Client: My target is a BadM/Rrf2 family transcriptional regulator from Mycolicibacterium: MTLSYGNGHAERSAALFNNRHLVAVVGAIAQIRNNDEFTTRRIAVATSLPDSLVRPVIQRLFTAGILEEVHRSPGPRGATYFRTAEKTGWAELKALCRTVSKGDV

My starting design is an 84-residue minibinder: MSEEDYFNLSFEELIKILSEMTVEEIEEIFKKSGFYSEEVLEILKNDPEFRKTFRKFLKYQPSLFKNSKNAKDLIIILIKEIKQ

This is the structural model for those sequences.
């Protein structure tokens, strides 16, 4: 049986990482230039996903050490800023997710 | 030991434990239901660069593959290579 490939990367993300959104979140983080810092909200906007679906992915990557916390915003709720950490498998994760997200394969 | 517990081990511990098992025993441990993608399986079988990258990432971050049926397939391939 052939699954739909219109959102096929979500199904492949679920199959490989047990989360429909991990591949998309990694892709959005990978588009950030010069390892600039980012918030959950920035990734949610970039992926068109609710914060509530993005936050668990961000937290999972942070717990694994792939993301590190940089600082907290002084705003009312103190947004947390992250960036990718070196020598944690980030380059490998990007490459895996790039392959999984290709529509032509 | 549950399937999830195996992915909390370091790569070296995981390979050591699984290398002492038959493929059938490994399949029994990892038969937990979950979403499965034939497309990801085909990538694992046919893309050596993907497998190399996956192996390298698995060494860094085994816990990201908890409950992944397709990660099981790669682990079986790796164990067969080690037992040669």
């Amino acid at each position: 049986m052939t699954l739909s490939y219109g959102n096929g990367h979500a199904e492949r993300s679920a199959a490989l990482f047990n989360n429909r959104h991990l591949v998309a979140v990694v892709g959005a983080i990978a588009q950030i230039r010069n390892n600039d810092e980012f918030t959950t909200r920035r990734i949610a906007v970039a992926t068109s996903l609710p914060d509530s679906l993005v936050r668990p992915v961000i937290q999972r990557l942070f717990t694994a050490g792939i993301l590190e916390e940089v600082h907290r915003s002084p705003g009312p709720r103190g947004a947390t800023y992250f960036r990718t950490a070196e020598k944690t498998g980030w380059a490998e994760l990007k490459a895996l997710c790039r392959t999984v997200s290709k529509g032509d394969v | 030991m549950s399937e999830e517990d195996y992915f909390n081990l370091s790569f070296e511990e995981l390979i050591k434990i699984l290398s002492e098992m038959t493929v059938e025993e490994i399949e029994e441990i990892f038969k937990k239901s979950g979403f499965y993608s034939e497309e990801v399986l085909e990538i694992l079988k046919n893309d050596p660069e993907f497998r190399k990258t996956f192996r390298k990432f698995l060494k860094y971050q085994p816990s990201l593959f908890k409950n992944s049926k397709n990660a099981k397939d790669l682990i079986i391939i790796l164990i067969k290579e080690i037992k040669q």

How does it sit?

Consultant: Every structure and outcome here is a computed prediction, with no assay behind it. The binder's fifth helix lays F50, T53, F54 and F57 around target L96, while its K56 forms a salt bridge with target E92. The following loop hydrogen-bonds to the target through Q61, L64 and S68. On helix 4, binder E39 pairs with target R12.

Client: Does Q61A make it bind better? The glutamine hydrogen-bonds to the backbone of target A64 and T88.

Consultant: No, predicted binding stays about the same. Alanine loses both bonds and only grazes target A64 and I66, so those bonds seem to add little. The starting design remains our template for further mutations.

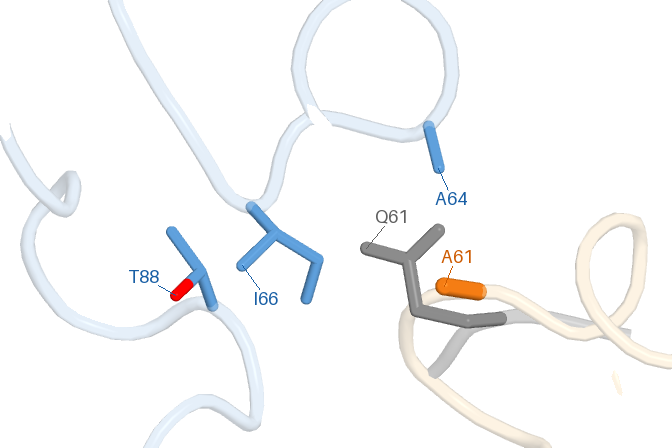
Q61A beside target A64, I66 and T88, with the old side chain gray, the new one orange and target residues blue. Dashes in these pictures mark polar contacts in a single prediction; a bond that most other predictions lack is treated as absent in the text.

Client: Does I15A+F35P+F57L+N67G give the target a stronger partner? Binder I15 has no steady contact, F35 touches target A14, F57 meets target I66, G89, E92, L93 and L96, and N67 grazes target N18.

Consultant: Yes, a stronger predicted partner, and it becomes the template. L57 keeps those neighbours except target I66, G67 makes a backbone hydrogen bond to target N18, and binder A15 and P35 have no steady contact. Leucine's fit or glycine's flexibility may help, but no mutation is isolated.

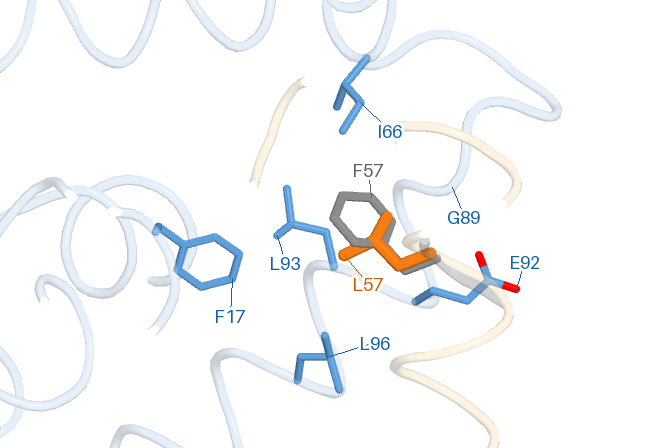
F57L among target I66, G89, E92, L93 and L96.

Client: How would you describe the impact of S63I+S68H? S63 brushes target R60 and A64, and S68 hydrogen-bonds to the backbone of target A15 and L16.

Consultant: Negative, the predictions suggest. I63 rests on target T63 and A64, and H68 adds bonds to the backbone of target A14 and N18. These gains don't explain the decline; perhaps the loop accommodates bulk poorly here.

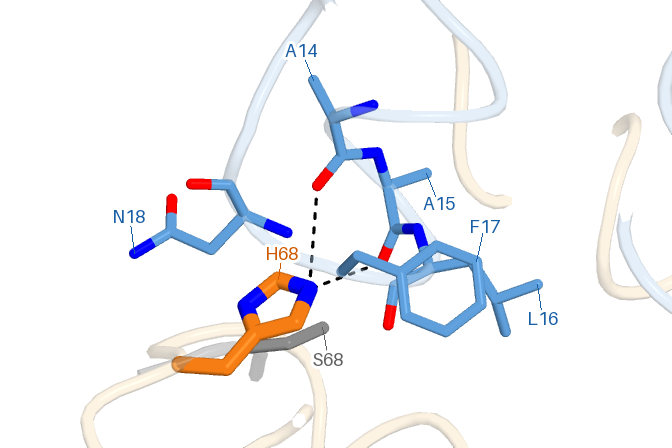
S68H beside target A14, A15, L16, F17 and N18.

Client: E39S+F65W: keep or toss? E39 forms its salt bridge and touches target V105, while F65 lies against target L16 and F17.

Consultant: Toss; modelled binding worsens. S39 still touches target R12 but cannot pair charges, and W65 keeps the same partners. The lost salt bridge or the larger ring could be responsible.

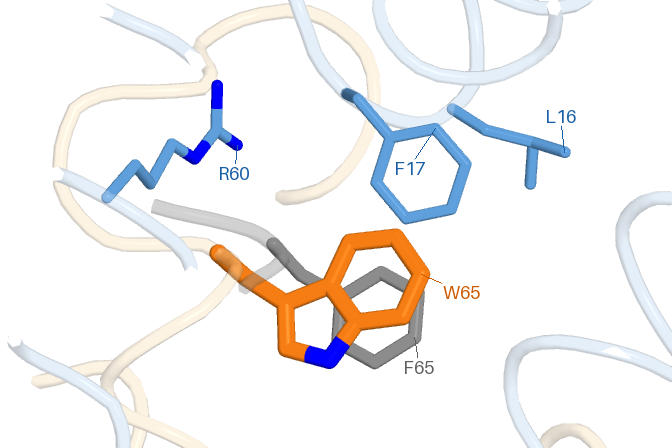
F65W near target L16, F17 and R60.

Client: Does F50M help or hurt? The ring covers target L96, T99 and V100.

Consultant: It hurts predicted binding. Methionine trades target V100 for A95, and binder T53 and L57 both lose target L96. The ring probably helps seat the whole helix.

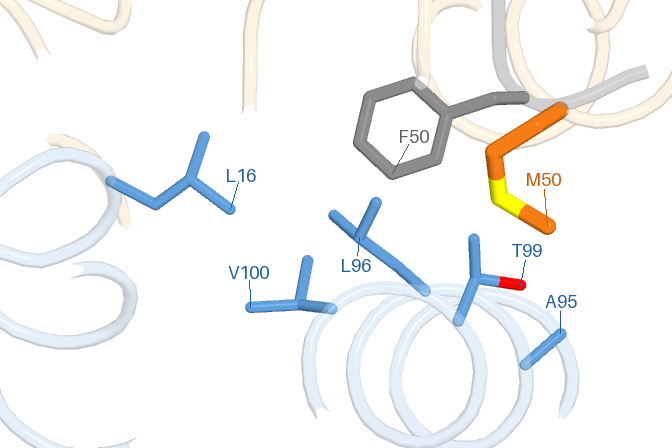
F50M against target A95, L96, T99 and V100.

Client: Does D5E+N70D improve binding? D5 has no steady contact, and N70 rests on target A15.

Consultant: No, computed binding is about level, so the template stays. E5 remains uninvolved and D70 only skims target A15. A few contacts appear elsewhere, without evident benefit.

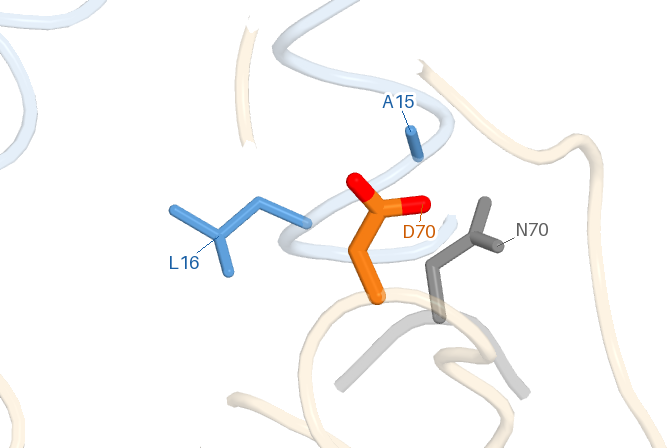
N70D near target A15 and L16.

Client: Is the E39P+L57Y+F65H+L74N variant a stronger partner? E39 pairs with target R12, L57 nestles by target L93 and L96, F65 covers target L16 and F17, and L74 grazes that same L16.

Consultant: No, a far weaker one is predicted, with no reliable placement on the target. Proline may disturb helix 4, and the other mutations bring polar groups to oily surfaces, but their effects can't be separated.

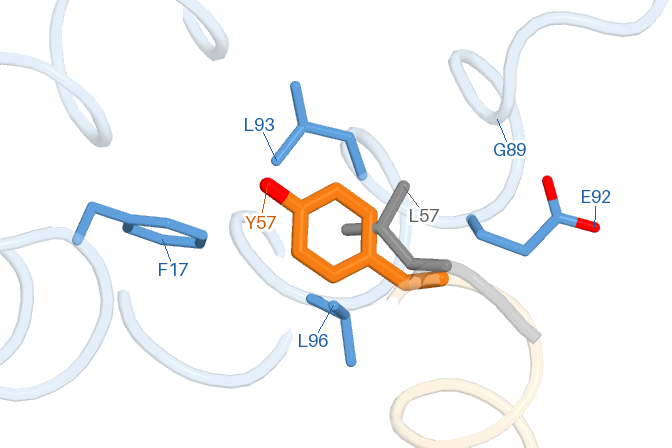
L57Y with target G89, E92, L93 and L96.

Client: What is the impact of Y36S+F54M? Y36 brushes target A15, and F54 contacts target L16 and L96.

Consultant: Positive in the predictions, so this variant becomes the template. Both new residues keep the same partners. Elsewhere, binder K69 gains a backbone-to-backbone hydrogen bond with target A15, and binder L64 and N70 reach target A64 and L16 respectively. Removing one or both rings may let the loop settle.

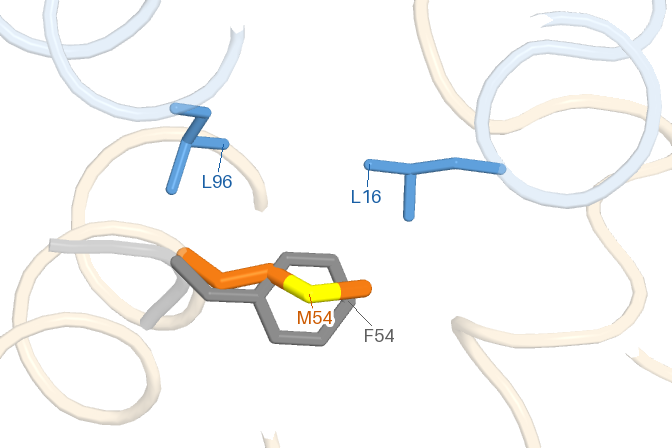
F54M beside target L16 and L96.

Client: Keep or toss E39D? The glutamate forms the salt bridge with target R12.

Consultant: Either; expected binding is essentially unaffected, and the template retains E39. Aspartate preserves the bridge, suggesting that charge matters more than length.

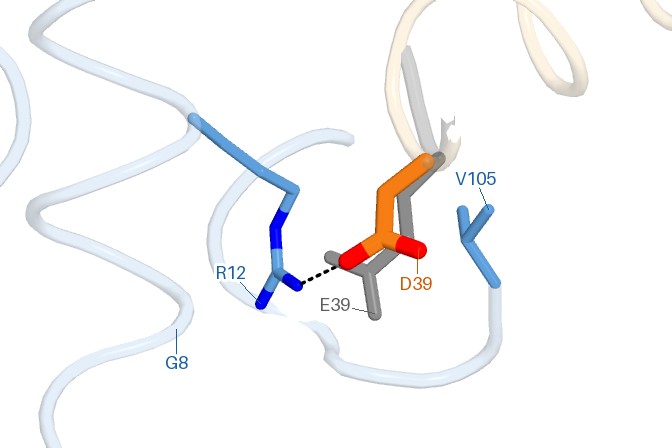
E39D near target G8, R12 and V105.

Client: Does M54L help or hurt? The methionine touches target L16 and L96.

Consultant: It helps predicted binding greatly and joins the template. L54 keeps only target L96, while binder Y60 gains target T88 and G89, and binder K69 settles against target A15. A compact, branched side chain probably seats helix 5 better.

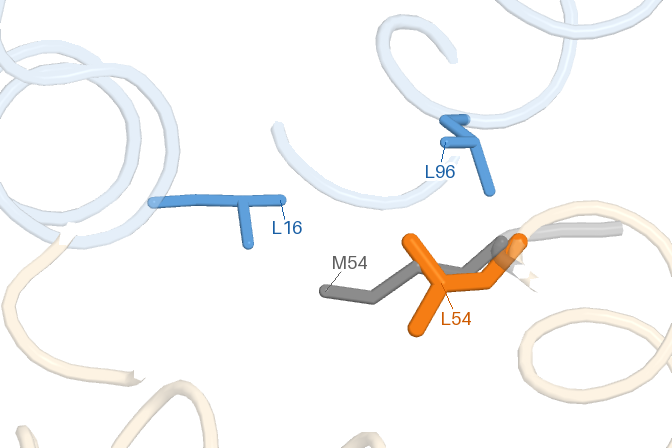
M54L beside target L16 and L96.

Client: Does S37N+E39M+F50R+K69E bind better? S37 grazes target A15, K69 bonds to that residue's backbone, E39 pairs with target R12, and F50 covers target L96, T99 and V100.

Consultant: No, predicted binding is far worse, and no dependable arrangement emerges. Putting arginine on a hydrophobic patch and removing the salt bridge are both plausible causes.

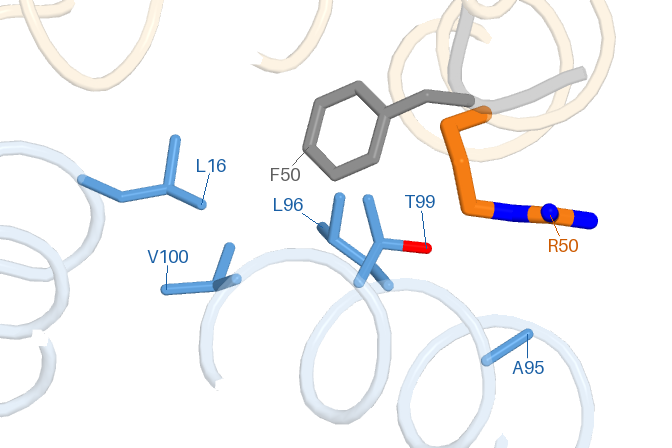
F50R with target L96, T99 and V100.

Client: Would V40L make a stronger partner? In the template, this valine touches target L16.

Consultant: No, a much weaker one, as modelled. Leucine reaches target R12 and A15 as well, but binder Y60 loses target T88. The extra bulk may wedge the binder out of position.

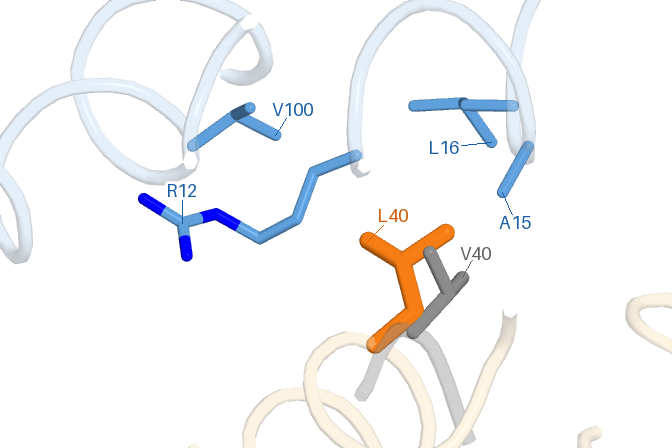
V40L among target R12, A15 and L16.

Client: What impact does I43S+F50M+Q61V+G67H have? I43 skims target R12 and T99, F50 covers the patch around target L96, Q61 bonds to target A64 and T88, and G67 brushes target N18.

Consultant: Strongly negative, by prediction, with the binder's position too uncertain to read contacts. F50M is already unfavorable alone in an earlier template, so it may contribute.

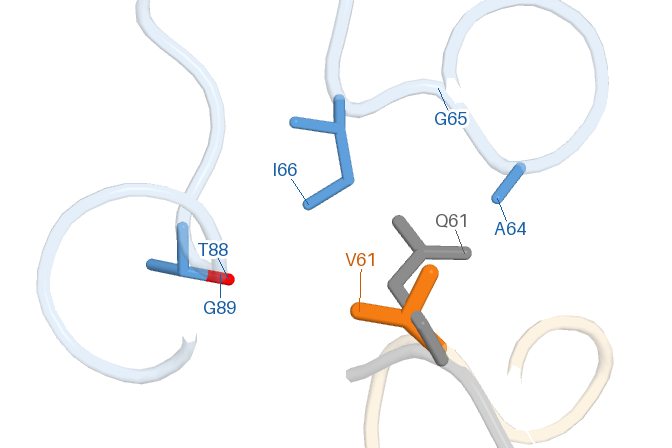
Q61V with target A64, I66 and T88.

Client: S63E: keep or toss? The serine lightly touches target R60 and A64.

Consultant: Toss; computed binding falls sharply. Glutamate leans on target A64 without forming a salt bridge to target R60, and binder Y60 loses target T88. Together with the variant carrying S63I, this suggests the position favors something small.

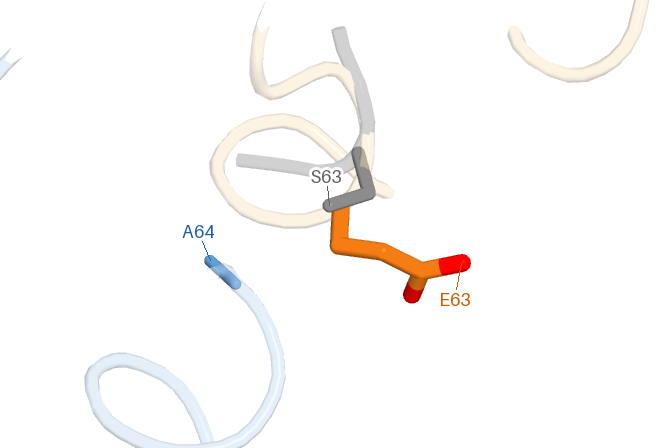
S63E beside target A64.

Client: Does S37I+K56E help or hurt? S37 grazes target A15, and K56 lies against target E92.

Consultant: It hurts badly in the predictions. I37 still only grazes its neighbour, but E56 puts a negative charge beside target E92, and binder Y60 loses target T88, G89 and E92. Repulsion is the likely reason, although K56E isn't isolated.

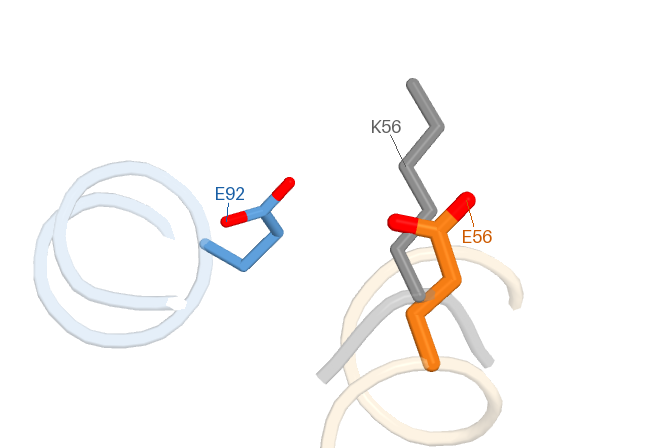
K56E beside target E92.

Client: Does V40A+F50V+L57H+G67S raise binding? V40 touches target L16, F50 and L57 flank target L96, and G67 skims target N18.

Consultant: No, expected binding drops steeply, leaving no trustworthy placement. Shrinking two hydrophobic side chains and making another polar probably erodes the core of the interface.

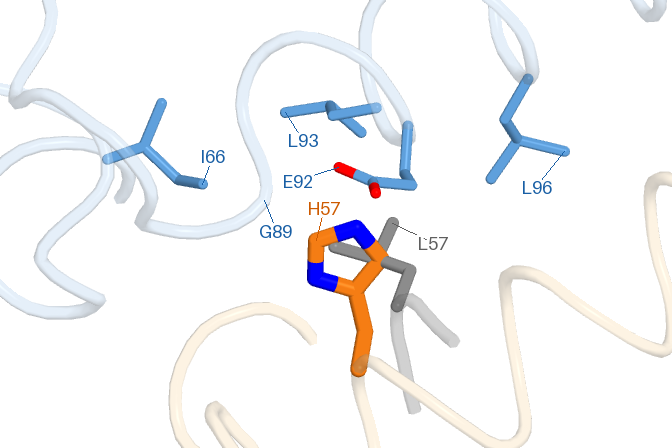
L57H with target G89, E92, L93 and L96.

Client: Could L54P+S63N+L64F+K69Y give a stronger partner? L54 touches target L96, and S63 brushes target R60 and A64. L64 rests on target A64 and I66 with a backbone bond to target R60, and K69 bonds to target A15.

Consultant: No, a far weaker predicted partner, whose position is unresolved. Proline may break helix 5, and the aromatic rings may crowd the loop.

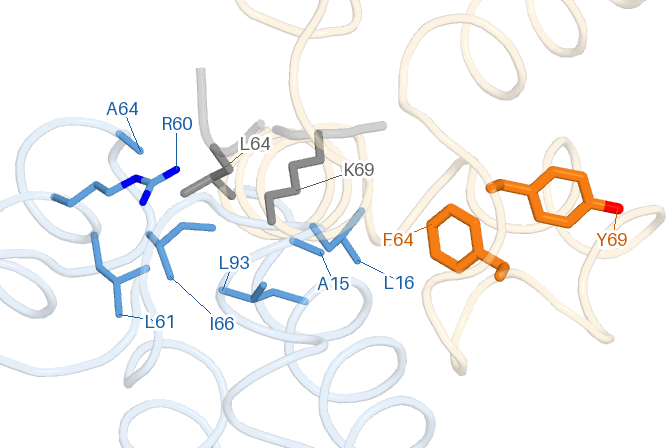
L64F+K69Y, with the variant laid onto the earlier design's pose, near target A15, R60, A64 and I66.

Client: Which design is best overall?

Consultant: The template carrying I15A+F35P+Y36S+F54L+F57L+N67G. It is predicted to bind far better than the start, with a confidently modelled interface: MSEEDYFNLSFEELAKILSEMTVEEIEEIFKKSGPSSEEVLEILKNDPEFRKTLRKLLKYQPSLFKGSKNAKDLIIILIKEIKQ

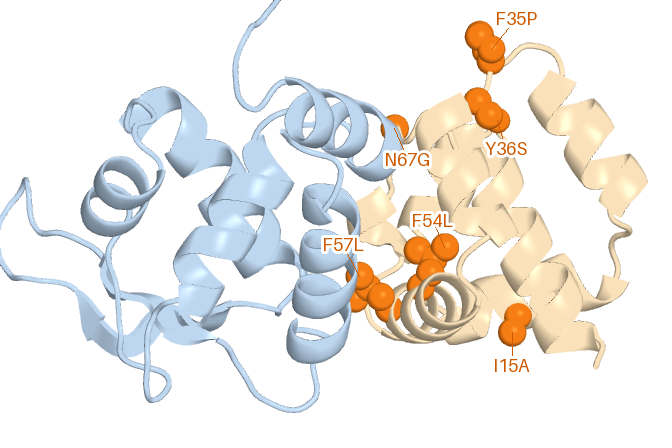
The final complex, with the target pale blue, the binder pale orange and side chains that differ from the start as orange spheres.

Client: So what does this target want from a binder?

Consultant: The predictions favor a hydrophobic helix face over target L96, with phenylalanine at binder position 50 and leucines at 54 and 57. Single mutations support F50 and L54, whereas L57 arrives with other changes. Nearby, binder K56 meets target E92, and binder Y60 spans target K87, T88, G89 and E92.

Around target L16, they favor the binder's hydrophobic V40, F65 and L74, with an acidic residue at binder position 39 facing target R12. Binder L64, S68 and K69 supply hydrogen bonds from the loop, while those from Q61 appear dispensable in the starting design.

They argue against extra bulk at binder positions 40 and 63 and against methionine at 50. Less directly, they disfavor negative charge at 56, polar groups on the hydrophobic face and prolines in the contacting helices. Added contacts alone don't ensure better predicted binding; the fit of each side chain seems to matter more.